# Notebook: a nanobody against a fabid tetratricopeptide repeat protein

The target is a tetratricopeptide repeat protein from fabids; the sequence may cover only one of its domains.

Target sequence: MLFQVDLLLGKAYSDWGHINDAVSVYDRLISSHPDDFRGYLAKGIILKENGKVGDAERMFIQARFFAPENAKALVDRFARQ

Starting nanobody: QVQLVESGGGLVQAGGSLRLSCAASGYTFSNGYIGWFRQAPGKEREGVAAMILIDGSLLYADSVKGRFTISRDKGKNTVYLQMDSLKPEDTATYYCAAMDLPPSGVIYEQWGQGTQVTVSS

Folding the sequences together gives this model.
Amino acid sequence: MLFQVDLLLGKAYSDWGHINDAVSVYDRLISSHPDDFRGYLAKGIILKENGKVGDAERMFIQARFFAPENAKALVDRFARQ
Amino acid sequence: QVQLVESGGGLVQAGGSLRLSCAASGYTFSNGYIGWFRQAPGKEREGVAAMILIDGSLLYADSVKGRFTISRDKGKNTVYLQMDSLKPEDTATYYCAAMDLPPSGVIYEQWGQGTQVTVSS
Repeated sequence: MLFQVDLLLGKAYSDWGHINDAVSVYDRLISSHPDDFRGYLAKGIILKENGKVGDAERMFIQARFFAPENAKALVDRFARQ
Repeated sequence: QVQLVESGGGLVQAGGSLRLSCAASGYTFSNGYIGWFRQAPGKEREGVAAMILIDGSLLYADSVKGRFTISRDKGKNTVYLQMDSLKPEDTATYYCAAMDLPPSGVIYEQWGQGTQVTVSS
């Protein structure tokens, strides 16, 4: 399964208001690419936008841990919003 | 003043084991992580293992799952990385790092100086 396709699919579900489907896509992405920060970051953003602040914080913590140095500032900006 | 001091690195043969220690002083663990990163020559620094501070959940890079174990001695404010079944590709400088993500929004990050791990074939 292509990583970028799943990122786009999760985004599409989120834009259409299908939040549970978006989370499911991101969970599959995280399961198949557990070292890629982008799955954690995407899930954190959706969770935060939907009022799940504590769950979002856990995702941002994991995203920051796996993020390469040049992406940590991006994660931090979303975590602080 | 927060300090993280790593120890336990060294030269070991493939298949061997090492235990790294990270002694933390002046650091109050709260929300965030404390864990281990590594950097091999010519490569970017990558996360190896961490403990999420609020609930104790453990994170592992896929390349070390089943071989490395992170743990904590709460009484001594020390975090450990038990490294078993070591491979030459585990050769790197290993850093202890802590990040705090408090509700105040002030992100705090601290790094140790690093300890060398060399795995010979």

Residues are numbered sequentially along each chain. Every structure and every outcome here comes from a structure prediction model, and no assay has measured any of them.

## Round 1: F29Y

The entry for F29Y lists its predicted effect on binding as favorable, so the edit joins the current lead. Residue 29 sits in the binder's CDR1 and has no steady contact with the target, either as phenylalanine or as tyrosine. The one recorded change is elsewhere: L101, in the binder's CDR3, now packs against I61 of the target. The edit adds a hydroxyl to an aromatic ring, but the contacts don't show how that would help.

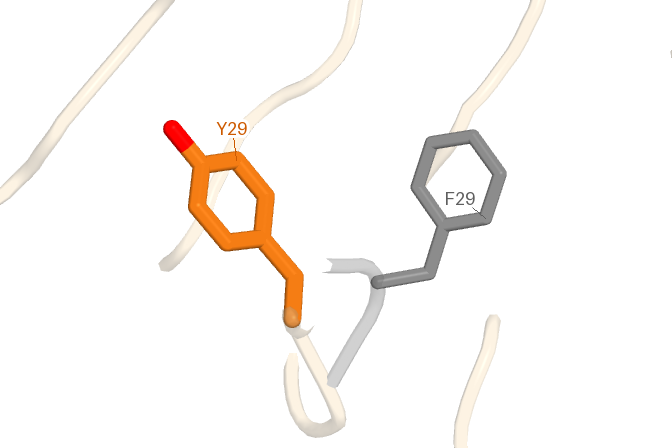
F29Y in close-up, with the old side chain gray and the new one orange; no target residue is close enough to be drawn in blue. Here and below, any dashes link polar atoms that lie close in one sampled model; a bond that most other predictions lack is treated as absent in the text.

## Round 2: I54D + L101W

Engineered into the current lead, I54D + L101W is predicted to loosen binding to the target by a wide margin, and neither edit is kept. In the lead, I54 of CDR2 has no steady target contact, while L101 of CDR3 packs against F60, I61 and A79. With both edits in, the model no longer settles on a binding pose, so there are no new contacts to read. Tryptophan is much bulkier than leucine and may crowd that greasy patch, but the pair can't be separated here.

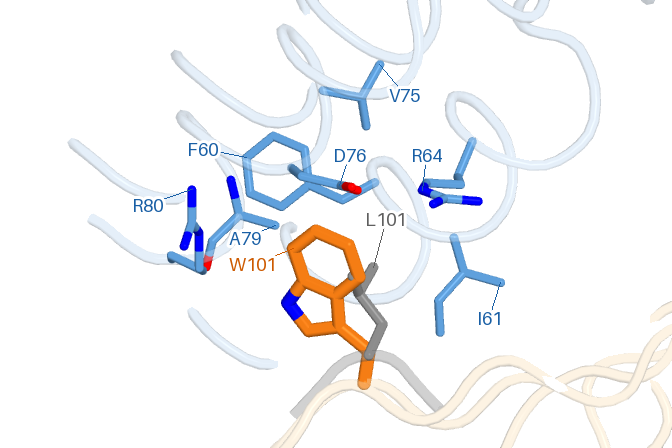
L101W laid onto the earlier design's pose, near target residues F60, I61, A79 and R80.

## Round 3: S104D

Predicted affinity after S104D stands below that of the current lead, which stays unchanged. S104 is a CDR3 residue with no steady contact on the target. Aspartate in its place only grazes R80. Opposite charges should attract, yet so slight a contact probably contributes little. Nothing in the contacts explains why the design gets worse.

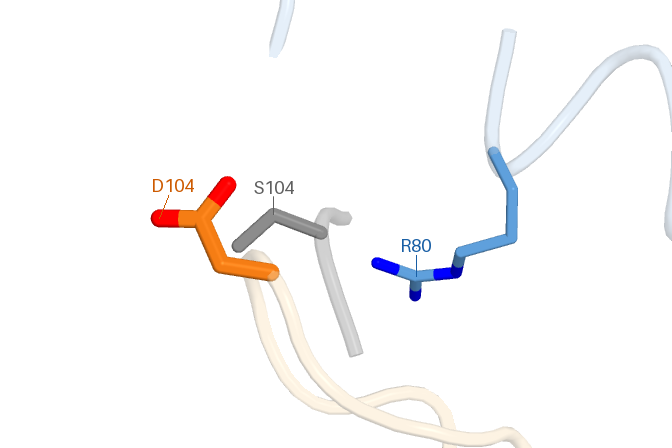
S104D in close-up, with target residue R80.

## Round 4: D55E + L59Y + L101S + E109D

For the D55E + L59Y + L101S + E109D variant, the predicted binding affinity declines sharply, and the lead stands. Before the edits, D55 and L59 of CDR2 lie near R58 and pack on Q62 and F65, respectively. In CDR3, L101 packs on F60, I61 and A79, and E109 forms salt bridges with R64 and K72. Afterwards the predicted pose can't be trusted at any of the four positions. Swapping leucine 101 for small, polar serine probably costs greasy packing, though any of the edits could share the blame.

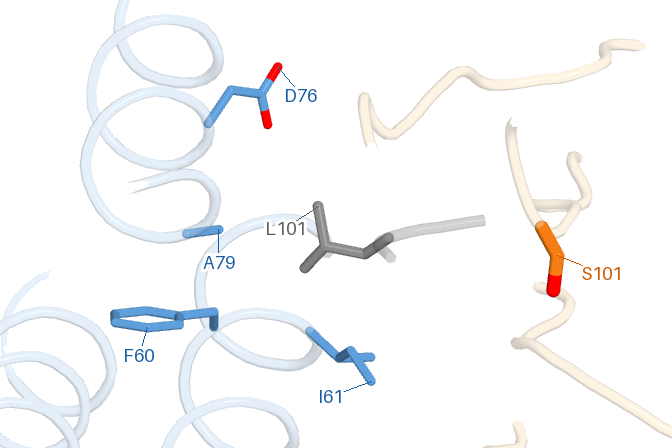
L101S laid onto the earlier design's pose, near target residues F60, I61, D76 and A79.

## Round 5: N31D + Y33R + L101Y + I107L

Relative to the current lead, N31D + Y33R + L101Y + I107L is predicted to make the interaction with the target much weaker, so all four are dropped. In CDR1 of the lead, N31 hydrogen-bonds to E57 and Y33 packs on I61 and F65. In CDR3, L101 covers F60, I61 and A79, while I107 packs on D76 and R80. The variant has no dependable pose. Arginine at 33 would set a positive charge against the greasy I61 and F65, a likely mismatch, but the round doesn't isolate it.

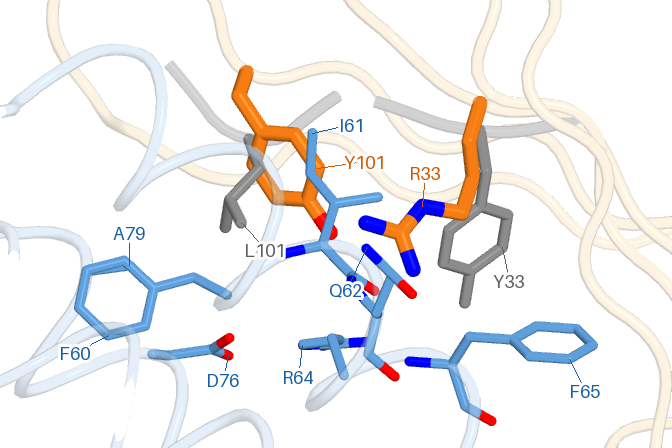
Y33R and L101Y laid onto the earlier design's pose, near target residues F60, I61, F65 and A79.

## Round 6: S57T + L59G + P103R + E109G

What S57T + L59G + P103R + E109G does to predicted binding is weaken it badly, and the lead carries on without them. In CDR2, S57 has no steady target contact and L59 packs on Q62 and F65. In CDR3, P103 lies only lightly against E57, A79 and R80, while E109 is salt-bridged to R64 and K72. The model finds no reliable placement for the edited binder. Glycine has no side chain to replace either leucine's packing or glutamate's charge, which may be much of the problem.

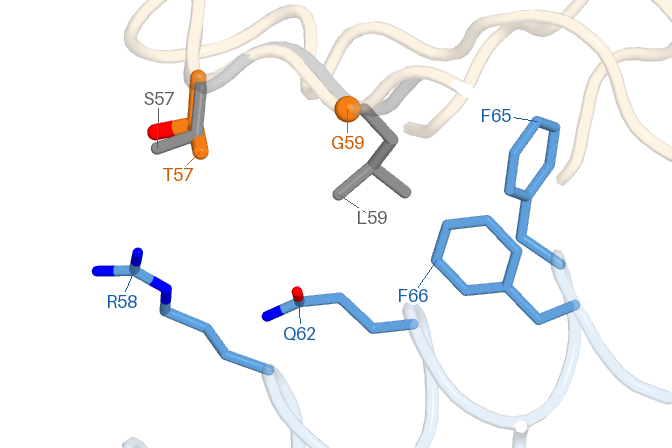
S57T and L59G laid onto the earlier design's pose, near target residues R58, Q62, F65 and F66.

## Round 7: D55L

The entry for D55L lists its predicted effect on binding as strongly unfavorable, and the lead keeps its aspartate. D55, in CDR2, makes only a slight contact with R58 of the target. With leucine there, the pose is lost. This is a single edit, so the drop belongs to position 55 alone. A likely reason is that leucine removes a negative charge close to the positive R58.

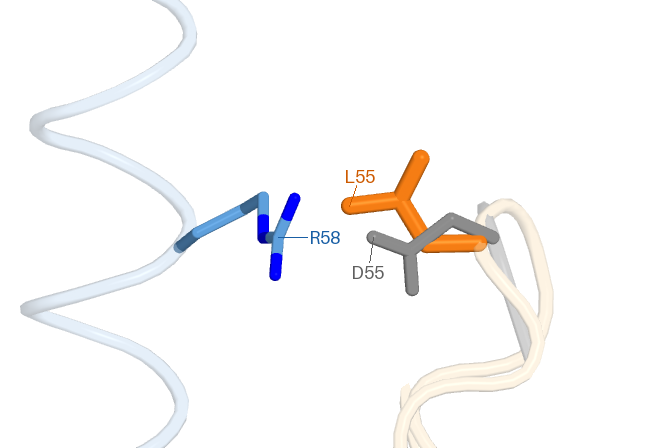
D55L laid onto the earlier design's pose, near target residue R58.

## Round 8: E109Q

Engineered into the current lead, the E109Q mutation is predicted to loosen binding to the target greatly, so E109 stays. This CDR3 glutamate forms salt bridges with R64 and K72. Glutamine is nearly the same size but neutral, and with it the model can't place the binder with confidence. Because so little else changes, the missing negative charge is the natural suspect.

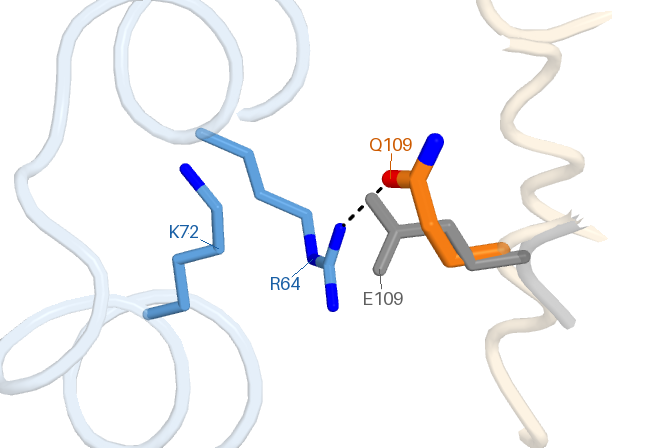
E109Q in close-up, with target residues R64 and K72.

## Round 9: I52L + I54D

Predicted affinity after I52L + I54D stands above that of the current lead, and both edits are carried forward. Both residues are in CDR2. Position 52 packs on Q62 as isoleucine and still does as leucine. Position 54 goes from no steady contact to a salt bridge with R58, and the neighboring L59 now also packs on F66. In exchange, I107 stops packing on R80 and E109 loses its salt bridge with K72. The new charge pairing at R58 plausibly outweighs those losses, although the two edits were not tried apart.

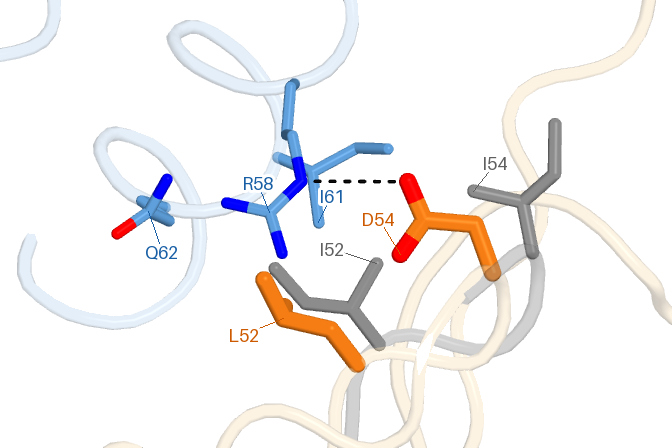
I52L and I54D in close-up, with target residues R58, I61 and Q62.

## Round 10: L101W

For the L101W variant, the predicted binding affinity declines, and leucine remains in the lead. L101, in CDR3, now packs on E57 and I61. Tryptophan reaches further, covering E57, F60, I61 and A79. Meanwhile the binder's Y33 no longer packs on I61, and its M99 comes away from R64. The large side chain may be displacing its neighbors, so that its own extra contacts don't pay off.

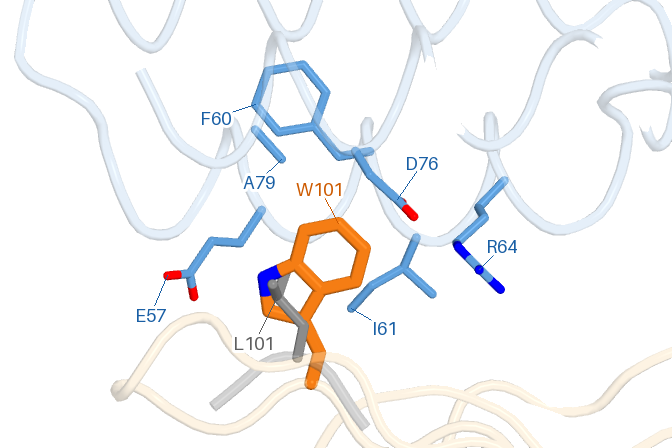
L101W in close-up, with target residues E57, F60, I61 and A79.

## Round 11: Y33M

Relative to the current lead, Y33M is predicted to make the interaction with the target weaker, and it is not kept. Both tyrosine and methionine at this CDR1 position pack on I61 and F65. Elsewhere, L101 gains F60, but M99 loses R64 and I107 loses D76. As the direct contacts are unchanged, the loss may come from those shifts in CDR3.

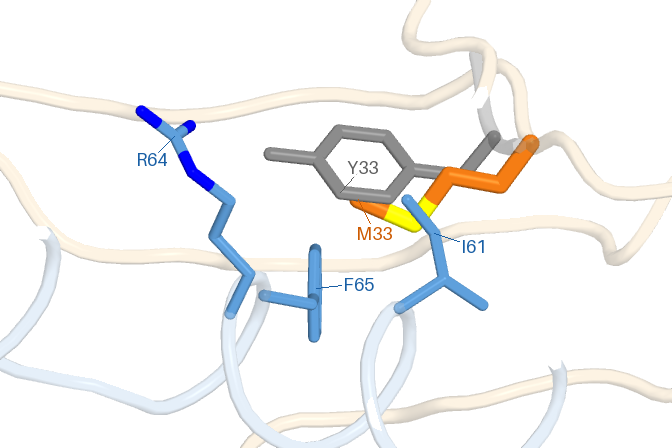
Y33M in close-up, with target residues I61, R64 and F65.

## Round 12: N31H + A50W + L52T + S104I

What N31H + A50W + L52T + S104I does to predicted binding is weaken it severely, leaving the lead as it was. N31 of CDR1 hydrogen-bonds to E57. In CDR2, A50 packs on F65 and L52 on Q62, while S104 of CDR3 has no steady target contact. None of these can be followed into the variant, whose pose is unreliable. Tryptophan is far larger than the alanine it replaces beside F65 and may not fit, but with four edits at once that is only a suspicion.

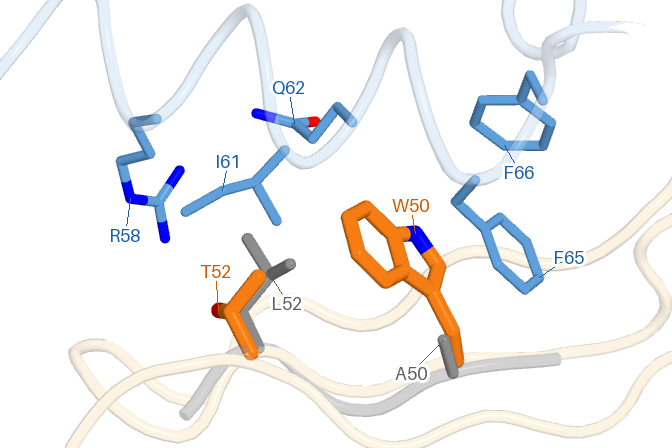
A50W and L52T laid onto the earlier design's pose, near target residues R58, Q62, F65 and F66.

## Round 13: L101W + Y108K

The entry for L101W + Y108K lists its predicted effect on binding as strongly unfavorable, and neither edit is kept. L101 packs on E57 and I61, while Y108, also in CDR3, has no steady contact with the target. The pair leaves no pose worth reading. L101W alone, tried on this same lead, gave a smaller drop and kept its pose, so Y108K appears to add harm of its own. The contacts don't say how.

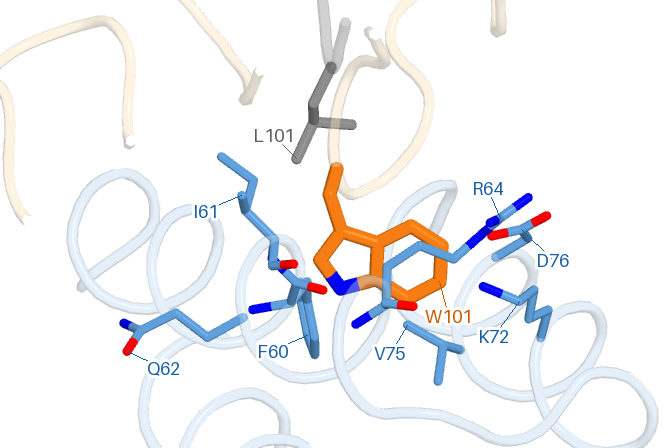
L101W laid onto the earlier design's pose, near target residues F60, I61, R64 and D76.

## Round 14: Y33L + L101G + P102S + S104D

Engineered into the current lead, Y33L + L101G + P102S + S104D is predicted to tighten binding to the target, and all four become part of the lead. In CDR1, leucine 33 keeps the packing on I61 and F65. In CDR3, G101 only skims E57 and I61, S102 lightly meets E57, and D104 lightly meets R80. I107 gains F60 and I61. M99 trades I61 and R64 for F65, and S57 loses a hydrogen bond to R58. Shrinking residue 101 may let I107 settle against the greasy surface, but no single edit can claim the gain.

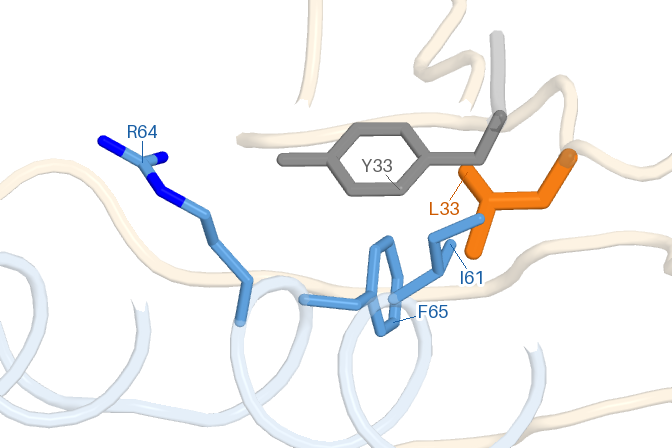
Y33L in close-up, with target residues I61, R64 and F65.

## Round 15: D100E

Predicted affinity after D100E stands about level with that of the current lead, and the aspartate is retained. Residue 100, in CDR3, touches I61 only lightly in either form. V106 stops packing on R80, with no clear cost. Aspartate and glutamate carry the same charge and differ little in size, which fits so small an effect.

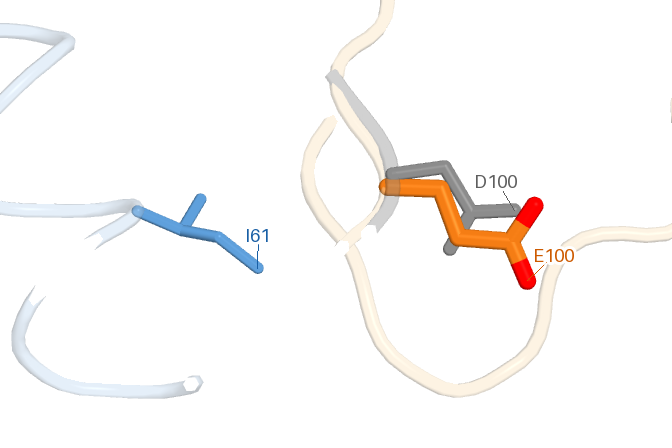
D100E in close-up, with target residue I61.

## Round 16: D100L + G105S + I107F + E109M

For the D100L + G105S + I107F + E109M variant, the predicted binding affinity declines, and the lead is unchanged. All four edits are in CDR3. L100 loses the light touch on I61, while S105 packs on A79. F107 keeps F60, I61 and R64 and adds E57 and A79. S57 regains its hydrogen bond to R58, and M99 packs on I61 and R64 again. Against these gains, the salt bridge from E109 to R64 is reduced to a faint contact by M109. Losing that charge pair probably outweighs the added packing, in line with E109Q.

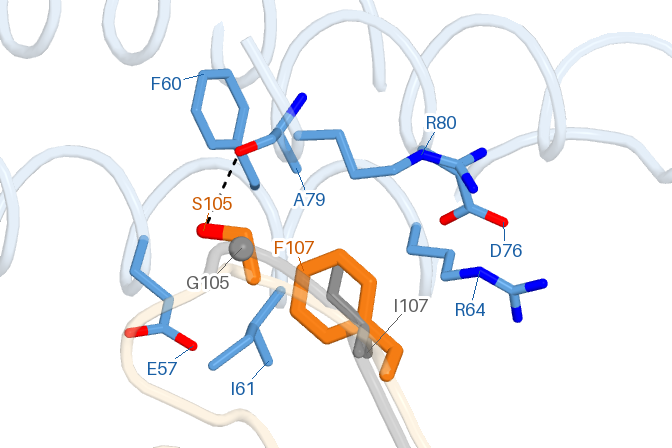
G105S and I107F in close-up, with target residues E57, F60, I61, R64 and A79.

## Round 17: L33Y + G101W

Relative to the current lead, L33Y + G101W is predicted to make the interaction with the target weaker, so L33 and G101 stay. Y33 holds F65 but gives up I61. W101 packs on E57, F60 and A79, where glycine had only skimmed E57 and I61. S57 regains its hydrogen bond to R58, and I107 adds D76. However, D54 no longer packs on R58, V106 leaves R80, and M99 swaps F65 for I61. As in L101W, the bulky tryptophan may gain contacts at its neighbors' expense.

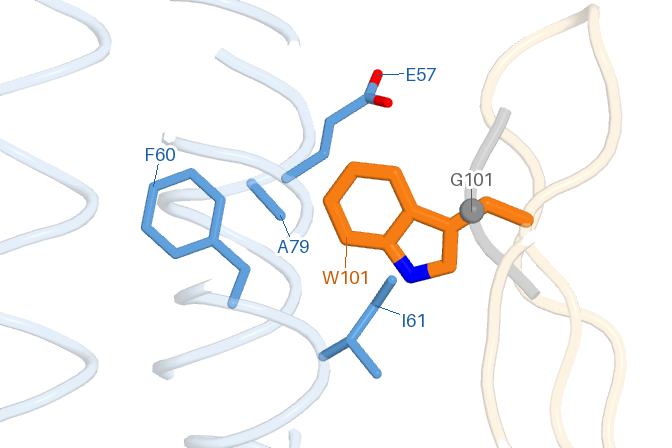
G101W in close-up, with target residues E57, F60, I61 and A79.

## Round 18: N31A + L33F + D54Y + L59V

What N31A + L33F + D54Y + L59V does to predicted binding is weaken it drastically, and none of the four is kept. In the lead, N31 lightly touches I61 and L33 packs on I61 and F65. In CDR2, D54 is salt-bridged to R58, and L59 packs on Q62, F65 and F66. The variant's pose is too uncertain to compare. Tyrosine at 54 can't replace aspartate's charge opposite R58, a probable part of the loss, though the other edits may matter as well.

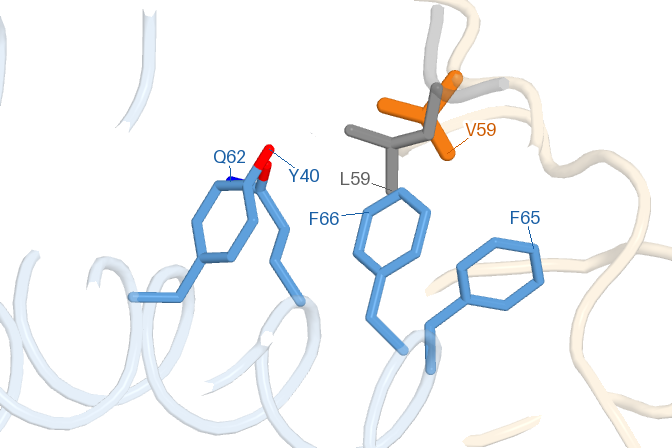
L59V in close-up, with target residues Y40, Q62, F65 and F66.

## Where the lead ends up

The best design is the one reached with Y33L + L101G + P102S + S104D, built on F29Y and I52L + I54D. It is predicted to bind far better than the starting nanobody.

Final nanobody: QVQLVESGGGLVQAGGSLRLSCAASGYTYSNGLIGWFRQAPGKEREGVAAMLLDDGSLLYADSVKGRFTISRDKGKNTVYLQMDSLKPEDTATYYCAAMDGSPDGVIYEQWGQGTQVTVSS

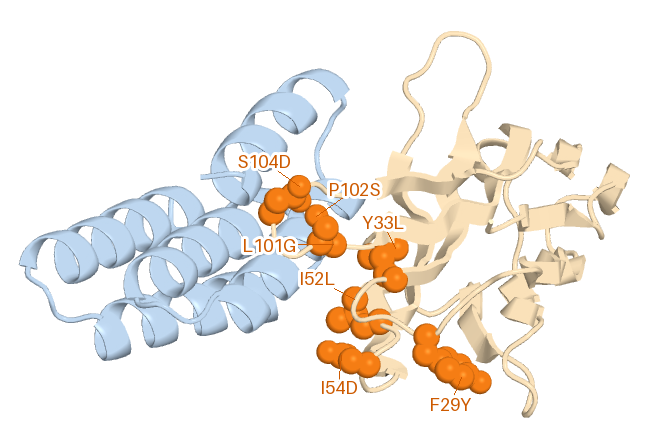
The whole final complex, with the target pale blue, the binder pale orange, and the side chains that differ from the start shown as orange spheres.

## What this target wants from a binder

The predictions favor a binder that sets greasy side chains on the target's I61 and F65 and negative charges opposite its arginines.

The clearest evidence is for charge. E109 pairs with R64, and neutral glutamine there is costly even as a lone edit. D55 sits by R58, and leucine alone is just as damaging. D54 also pairs with R58; it arrived with I52L, so its own share is unproven.

For the greasy surface, the predictions favor leucine at 33, at least alongside the small residues of the final CDR3. L59, A50 and I107 also pack here. Replacements at these three were tried only in groups, so keeping them is the cautious choice rather than a proven need.

Position 101 is a warning against counting contacts. Tryptophan touches more of the target, yet it is predicted to weaken binding alone, and it did no better in any combination. Glycine belongs to the best design, though its separate effect is unknown. S104D likewise looks unhelpful alone but is part of the final group, so an edit's value can depend on its surroundings.

The predictions advise against neutralizing the acids that face R58 and R64, and against forcing bulk into CDR3 at position 101.